# Side-chain replacements in a minibinder against RimI

The target is the ribosomal protein S18 acetylase RimI from Sporolactobacillus.

Target sequence: MNIRAAKPSDLTQILTILNEVSRDLQEKGVNQWNYPWDQEPIEDALKQNQAFMLTLGNHVIGTFFISEIDAISTCVIKPQSLYLNKIALLPEYQGKNYGSEIMKFALLYAEKQHKPAYLDCWAGNDRLKTFYKTHGFDYLGDYPEANYSISVFRGKS

Starting binder sequence: SEYDDLKELGKNIIARFQGKDGRKMFKSNKAAKEHFEEFKKQYDLFFGSDSQRTDEDFREFMEMLVELTRMLRNQ

Modelled complex:
């Protein structure tokens, strides 16, 4: 398994993965993401070197993004911190510890950039919260998000 | 303090939206421009020298701040 930075030529494949994972989530009653995904924001993220691919040989099995942010809800963070987001593994590769490899990569990436790394999830998702706590992230608290709360995490340095 | 934290968050968000990222977002999302302009107006009133601050004003300001941070995270 390998993780590489995505190139602009990967746009169609990234959109395919995002759409497939989003469709699978909706079929399971999880309305985390709308689909189809708009092309322009993904293309812009690619131009900013914010997108990454997980591969098994020549087979792409997932994607994730690391962007820059200045705030998460009402949680005070250092401006221009890193934000791990849009973590999508093809359904047949979920639950096989590939998420653990994404966490390791993101923490090393943040260390190299000398920047804090953040992520968040729905505050009721105890499985993900436990996963982040056991994979190098500190829980900072729950914060408002529209009509629900998110749990915010910061990478250990 | 909570007041100082909120002021700092608002300042950081305004600076981000007034820069390159905000300009790009406003080209493709006119609703975002309207939301930012209203948020900035409320920021100036809430932290200004004289404002009529109610519990409803605070809640509305907080909701606008939360929405803007969501827009920046999801761009």
């Amino acid at each position: 398994m390998n993780i590489r930075a995505a190139k602009p030529s990967d746009l169609t494949q990234i959109l395919t993965i995002l759409n497939e994972v989003s469709r699978d989530l909706q079929e399971k009653g999880v309305n985390q993401w709308n689909y189809p995904w708009d092309q322009e924001p993904i293309e812009d993220a690619l131009k900013q070197n914010q997108a990454f691919m997980l591969t098994l040989g020549n087979h792409v099995i997932g994607t994730f993004f690391i962007s820059e942010i200045d705030a998460i809800s009402t949680c005070v963070i250092k401006p221009q911190s890193l934000y791990l987001n849009k973590i999508a593994l093809l359904p047949e590769y979920q639950g096989k510890n590939y998420g653990s490899e994404i966490m390791k990569f993101a923490l090393l990436y943040a260390e190299k950039q000398h920047k804090p790394a953040y992520l968040d999830c729905w505050a009721g998702n105890d499985r993900l919260k436990t996963f982040y706590k056991t994979h190098g992230f500190d829980y900072l608290g729950d914060y408002p998000e529209a009509n629900y709360s998110i749990s915010v995490f910061r990478g250990k340095s | 303090s909570e007041y100082d934290d909120l002021k700092e968050l608002g300042k950081n968000i305004i600076a981000r939206f007034q820069g390159k990222d905000g300009r790009k977002m406003f080209k493709s999302n006119k609703a975002a421009k309207e939301h930012f302009e209203e948020f900035k107006k409320q920021y100036d009133l809430f932290f200004g020298s004289d404002s009529q601050r109610t519990d409803e004003d605070f809640r509305e300001f907080m909701e606008m701040l939360v929405e803007l941070t969501r827009m920046l995270r999801n761009q």

All structures and effects described here were computed, and none was measured by experiment.

## The helices facing the target's 70–77 loop

Trial 1 made the replacements L9I and A15P in binder helix 1, and the predicted effect was strongly negative. Leu9 had packed against the target's Ala71, Thr74, Cys75 and Val76, while Ala15 had no lasting contact. The variant could not be placed reliably on the target. Proline disrupts helical hydrogen bonding and was the likelier cause, although the edits were not separated.

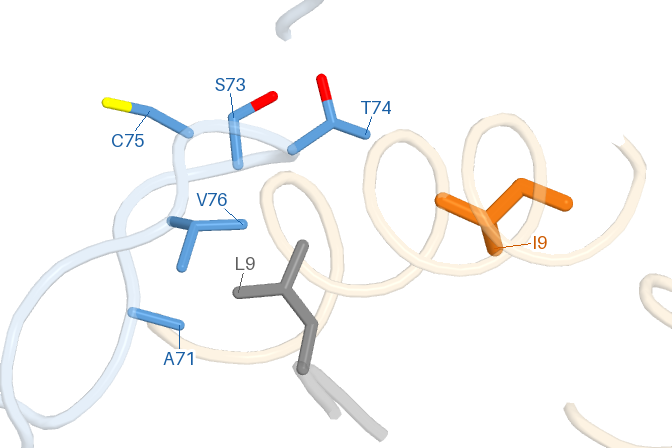
L9I overlaid on the earlier pose near target Ala71 and Thr74 to Val76, with the old side chain gray, the new one orange and target residues blue. The close-ups each come from a single predicted structure, whose polar contacts are dashed; the description keeps to bonds found in a majority of the models.

Trial 2 combined S28R in helix 2 with V66M in helix 4, and was predicted to bind more weakly than the baseline, still the starting design. Ser28 had made no regular contact, whereas Arg28 formed salt bridges with the target's Glu40 and Asp44. Met66 lay against target Pro144 as valine had, but binder Leu9 lost the target's Val76. The longer methionine may have shifted the fit enough to outweigh the new charge pairs.

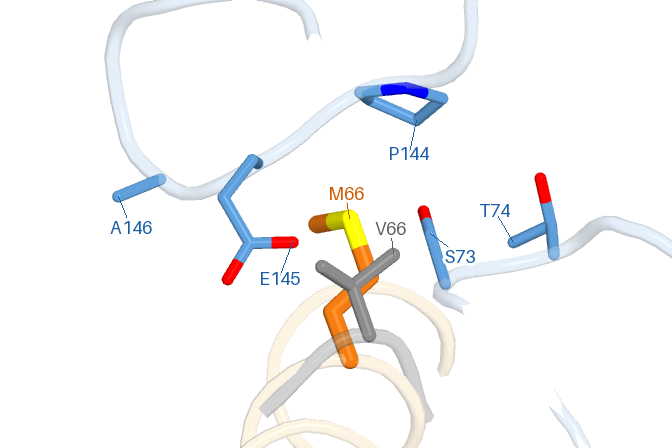
V66M beside target Ser73, Thr74 and Pro144.

Trial 3 introduced N12A, T69I and R73F, a combination predicted to be severely damaging. No dependable complex emerged. Binder Asn12 had been marginal, but Thr69 had hydrogen-bonded to the backbone of target Ser73, and Arg73 had paired with target Glu145. Isoleucine and phenylalanine side chains can make neither interaction, which may explain the loss.

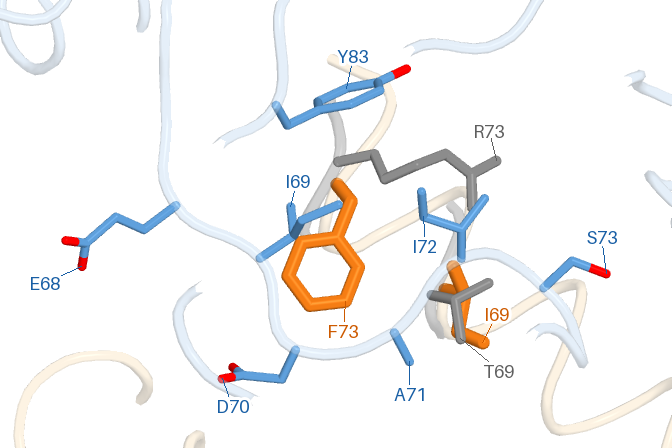
R73F and T69I overlaid on the earlier pose near target Ala71, Ile72, Ser73 and Tyr83.

In trial 4, N12R, R16Y and K24R together were expected to hurt greatly. Binder Arg16 had formed a salt bridge with target Asp70 and a hydrogen bond to the backbone of target Glu68, while binder Lys24 had rested on target Asp44. The new binding arrangement was uncertain. Tyrosine removed a well-placed positive charge, but any of the edits could have contributed.

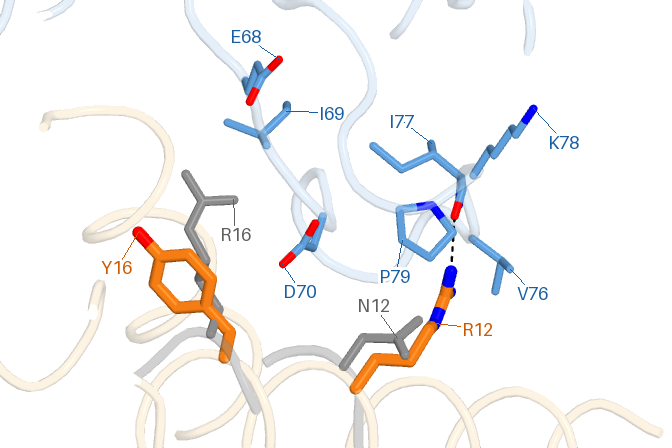
N12R and R16Y near target Glu68, Asp70 and Pro79.

Trial 5 tested N12Y alone, and the variant was predicted to bind far more weakly. Asn12, in helix 1, had only grazed the target's Asp70 and Pro79. With tyrosine there, no trustworthy placement was found, and such slight original contacts do not explain why.

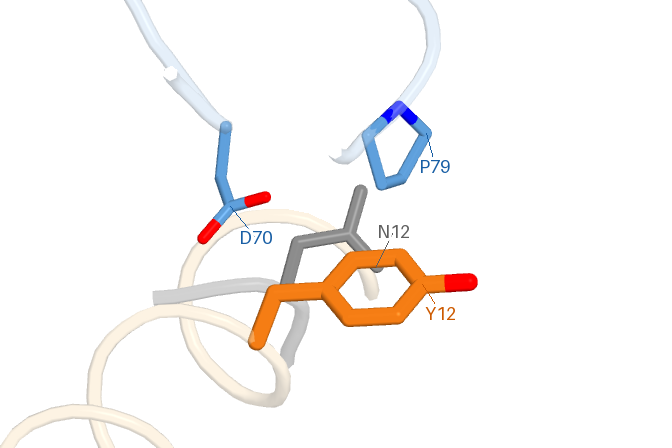
N12Y beside target Asp70 and Pro79.

The replacement in trial 6 was V66A, and its predicted effect was negative. Valine had packed against target Pro144, which alanine scarcely reached. In binder helix 1, Leu9 also lost target Thr74 and Ile13 lost target Ala71. Taken with trial 2, this suggested that position 66 suits a medium-sized hydrophobic side chain.

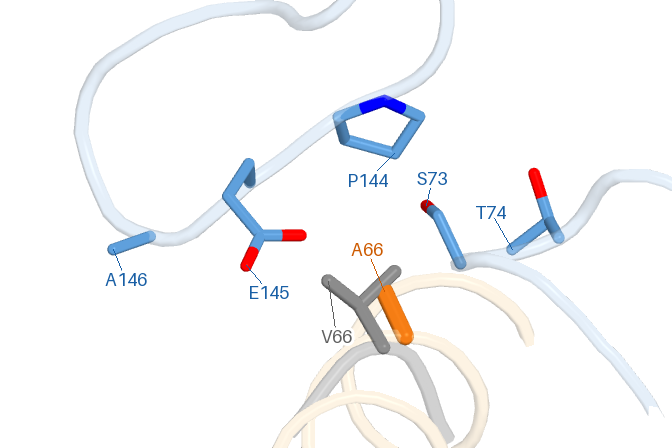
V66A near target Ser73, Thr74 and Pro144.

Trial 7 brought together E8Y, R70E and R73Y, which were predicted to be highly damaging. Binder Glu8 had only brushed target Val76, but both arginines had contacted target Glu145. The variant had no reliable bound position. Removing their positive charges and placing an acid near that glutamate probably made the patch repulsive.

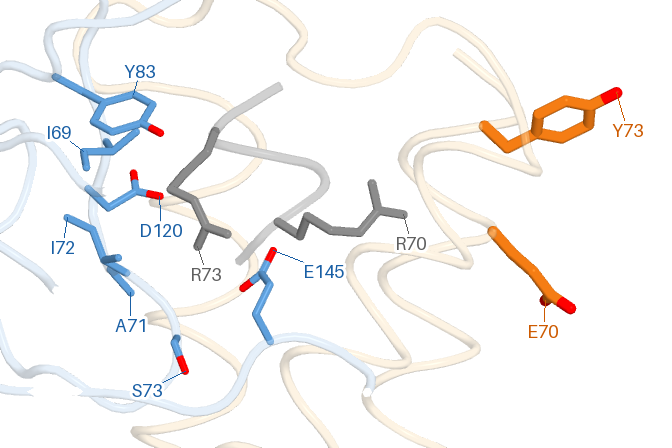
R73Y and R70E overlaid on the earlier pose near target Tyr83, Asp120 and Glu145.

Trial 8 paired I13P with L72F, and much weaker binding was predicted. Binder Ile13 had packed on target Ala71, whereas Leu72 had no consistent target contact. The complex could not be modelled with confidence. Proline may have both removed that packing and distorted helix 1, though the bulkier Phe72 could also have mattered.

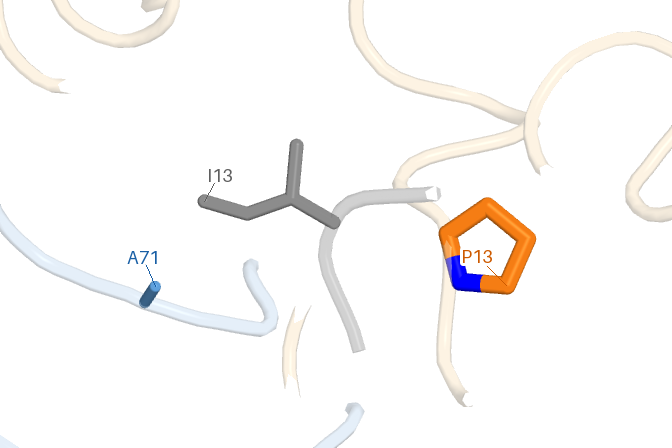
I13P overlaid on the earlier pose beside target Ala71.

## The target's acidic patches and neighbouring loop

Trial 9 made S28R and M62L, and the pair was predicted to be advantageous. Arg28 again packed against the target's Glu40 and Pro41 and formed salt bridges with Glu40 and Asp44. In helix 4, Leu62 made less contact with target Thr74 than methionine had. Binder Arg16 exchanged its backbone hydrogen bond to target Glu68 for a salt bridge. Better charge matching was a plausible source of the gain, although S28R was never tested alone. Both replacements entered the baseline.

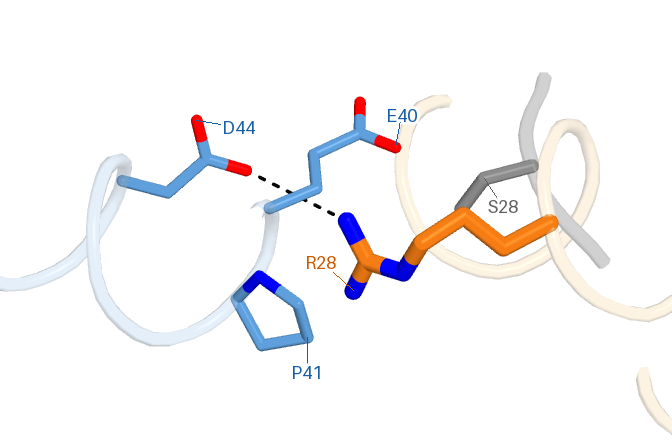
S28R facing target Glu40, Pro41 and Asp44.

Trial 10 added L9I, E38D and T69S, giving a variant predicted to bind more tightly. Ile9 packed on the target's Thr74 and Val76, where leucine had been touching Ala71 and Thr74. Ser69 kept a hydroxyl and the hydrogen bond to the backbone of target Ser73, while position 38, in helix 3, stayed outside the interface. Binder Leu6 gained target Thr74, although Lys24 lost target Asp44. The loop may have settled better against these reshaped side chains. All three were carried forward, and the acceptance of Ile9 strengthened the case against proline in trial 1.

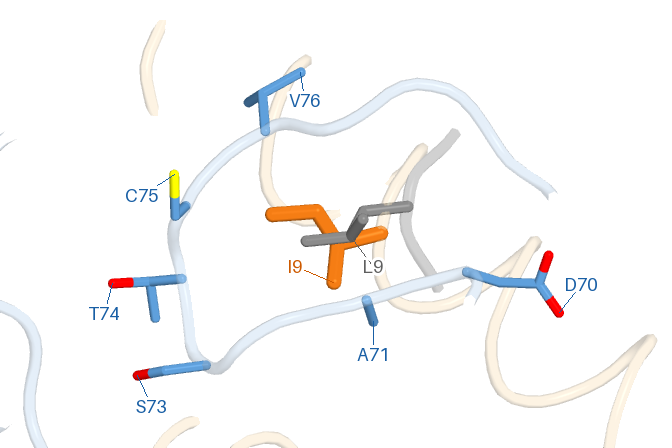
L9I beside target Ala71, Thr74 and Val76.

Trial 11 made R16Q, which was expected to hurt. Arginine had formed salt bridges with the target's Glu68 and Asp70. Glutamine still packed against Asp70 and hydrogen-bonded to its backbone, but carried no charge. Binder Arg28 also lost its bridge to target Glu40. A neutral polar group seemed a poor substitute beside these acids.

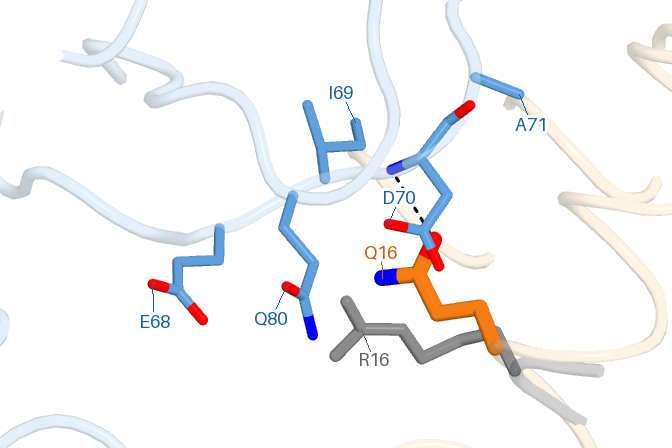
R16Q near target Glu68 and Asp70.

Trial 12 returned to N12Y, now on the updated baseline, and the predicted effect was positive. Where asparagine had hardly made contact, the ring packed against the target's Asp70, Pro79 and Gln80. Binder Lys24 gained a salt bridge to target Asp44, although Leu6, Ile9 and Ile13 each gave up some loop packing. Tyr12 was retained. Since the same replacement had fared so poorly in trial 5, its value apparently depended on the intervening edits, perhaps through how they seated helix 1.

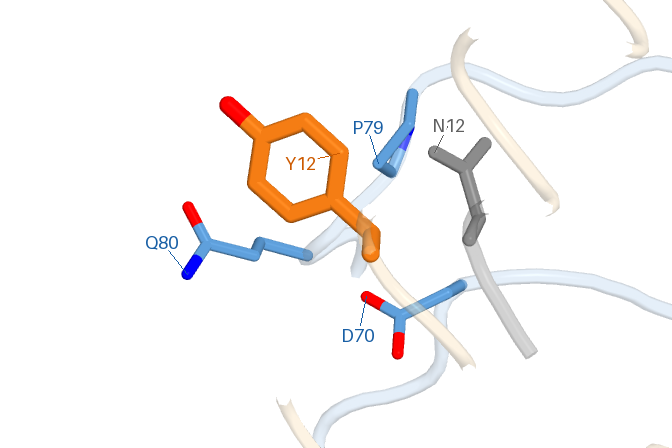
N12Y beside target Asp70, Pro79 and Gln80.

## The rim of the interface

With E8F, trial 13 was predicted to bind more weakly. Glutamate had just reached target Pro79, whereas phenylalanine packed on both Val76 and Pro79. Other helix 1 contacts appeared, but binder Tyr12 lost target Gln80, and binder Leu62 and Val66 lost target Thr74 and Ser73, respectively. The ring may have drawn the loop toward helix 1 at the expense of helix 4.

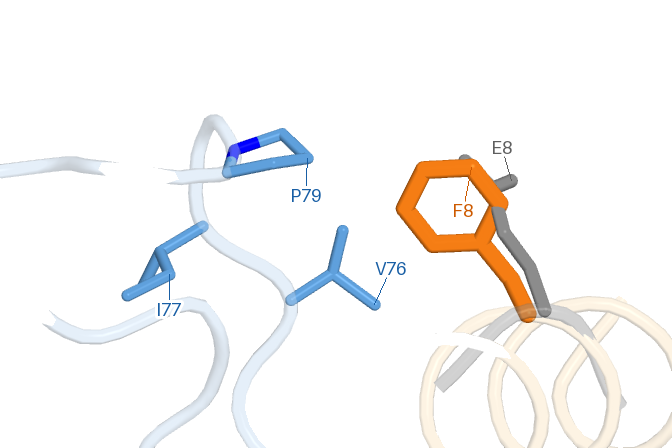
E8F near target Val76 and Pro79, with the old binder overlaid on the new pose.

In trial 14, M64G in helix 4 was predicted to be advantageous. Neither methionine nor glycine made a lasting target contact, but binder Ile13 gained packing against the target's Asp70 and Ala71. Glycine usually destabilizes helices, and the contacts leave the mechanism unclear; a small adjustment between the binder's helices is one possibility. Gly64 joined the baseline.

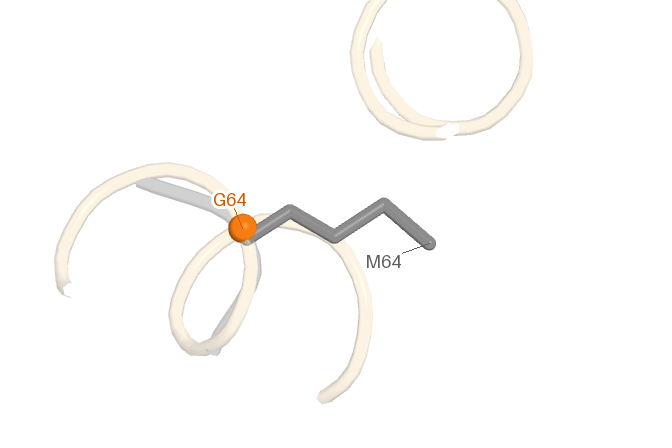
M64G, with no target residue close enough to be drawn.

Trial 15 placed E2Y at the start of helix 1 and was predicted to be tolerated, with essentially no change. Tyrosine packed against target Val76, which glutamate had only skimmed. This peripheral contact apparently added little, and the baseline kept Glu2.

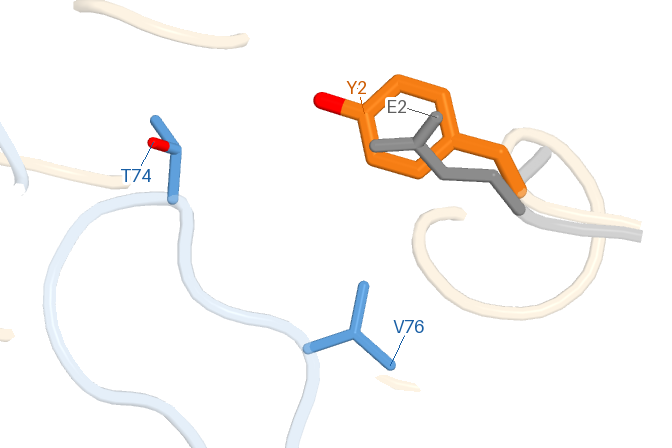
E2Y near target Thr74 and Val76.

Trial 16 made N74H at the end of helix 4, and the predicted effect was neutral. Histidine turned a glancing contact with target Glu145 into a hydrogen bond. An exposed hydrogen bond competes with water, which may explain the lack of benefit. Asn74 stayed.

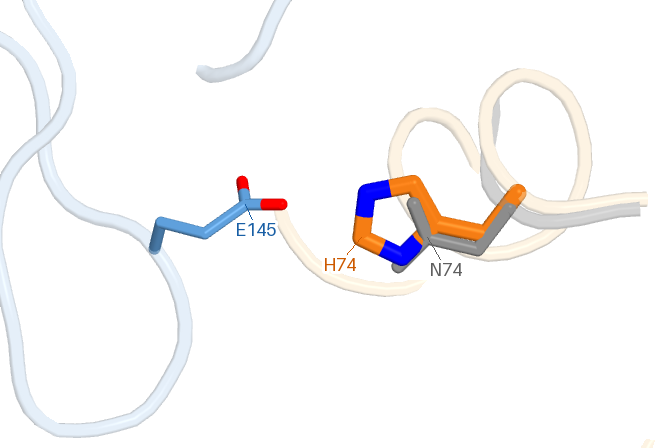
N74H beside target Glu145.

## Binder positions facing the target's carboxylates

Trial 17 tested K24F in helix 2, with a strongly negative predicted effect. Lysine had packed against target Asp44 and formed a salt bridge with it; phenylalanine kept only the packing. Despite a new hydrogen bond from binder Tyr12 to target Gln80, binder Leu6 lost target Val76, and Ile9 and Ile13 lost target Ala71. The charge pair probably helped hold the whole binder in position.

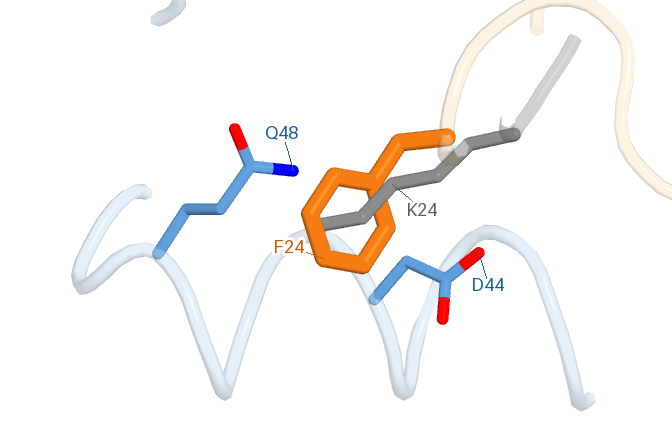
K24F near target Asp44 and Gln48, with the old binder overlaid on the new pose.

Trial 18 combined E8Y, R28Q and R73E, and was expected to hurt severely. Binder Glu8 had contributed little, but Arg28 had paired with target Glu40, and Arg73 with target Asp120 and Glu145. No convincing complex remained. Losing one positive charge and reversing another offered a likely explanation, without identifying a single culprit.

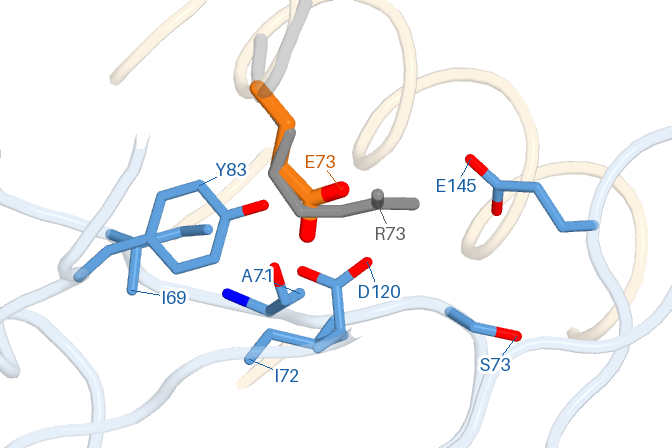
R73E overlaid on the earlier pose near target Tyr83, Asp120 and Glu145.

Trial 19 made K24E and R73Q, and the variant was predicted to bind far more weakly. Its placement was again unreliable. Glu24 would face target Asp44 with a like charge, while Gln73 could not replace arginine's salt bridges to target Asp120 and Glu145. Every variant lacking Arg73 had fared very poorly, although each also carried other replacements.

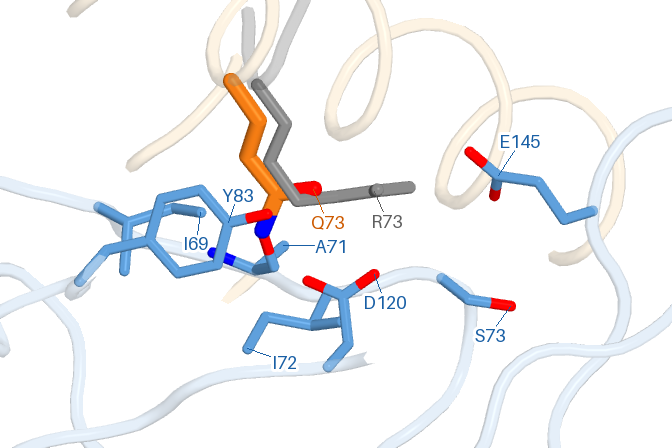
R73Q overlaid on the earlier pose near target Ile72, Tyr83, Asp120 and Glu145.

## What the predictions favor against RimI

The best design was the baseline from trial 14, carrying L9I, N12Y, S28R, E38D, M62L, M64G and T69S. It was predicted to bind far more tightly than the starting design, with a confidently modelled interface.

Final binder sequence: SEYDDLKEIGKYIIARFQGKDGRKMFKRNKAAKEHFEDFKKQYDLFFGSDSQRTDEDFREFLEGLVELSRMLRNQ

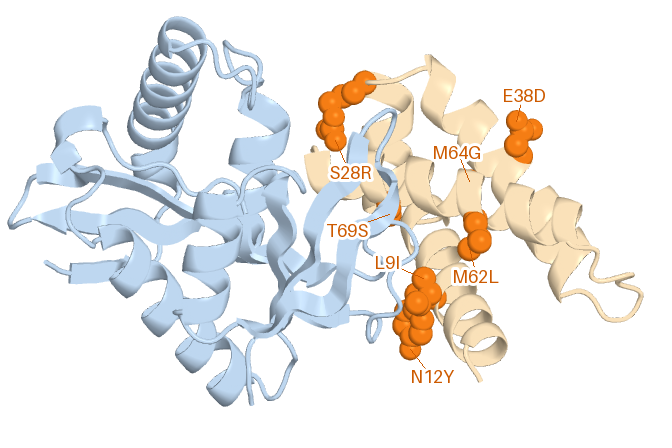
The whole final complex, with the target pale blue, the binder pale orange and side chains that differ from the start shown as orange spheres.

The predictions favored positive side chains opposite the target's acids: binder Arg16 at Glu68 and Asp70, Lys24 at Asp44, Arg28 at Glu40, and Arg73 at Asp120 and Glu145, with Arg70 alongside. Single replacements supported this at positions 16 and 24, while the other positions were tested only in combinations.

Between these charges, the favored binder fitted aliphatic side chains (Leu6, Ile9, Ile13, Leu62 and Val66) against the target's 70–77 loop and Pro144. A small hydroxyl-bearing residue at binder position 69 supplied the hydrogen bond to the backbone of target Ser73. Tyr12 extended the packing to target Pro79 and Gln80, but was expected to help only in the revised background.

The predictions argued against neutralizing or reversing the positive charges, putting proline in helix 1, changing the size of Val66 or placing an aromatic ring at position 8. Extra contacts at the binder's ends brought no predicted gain.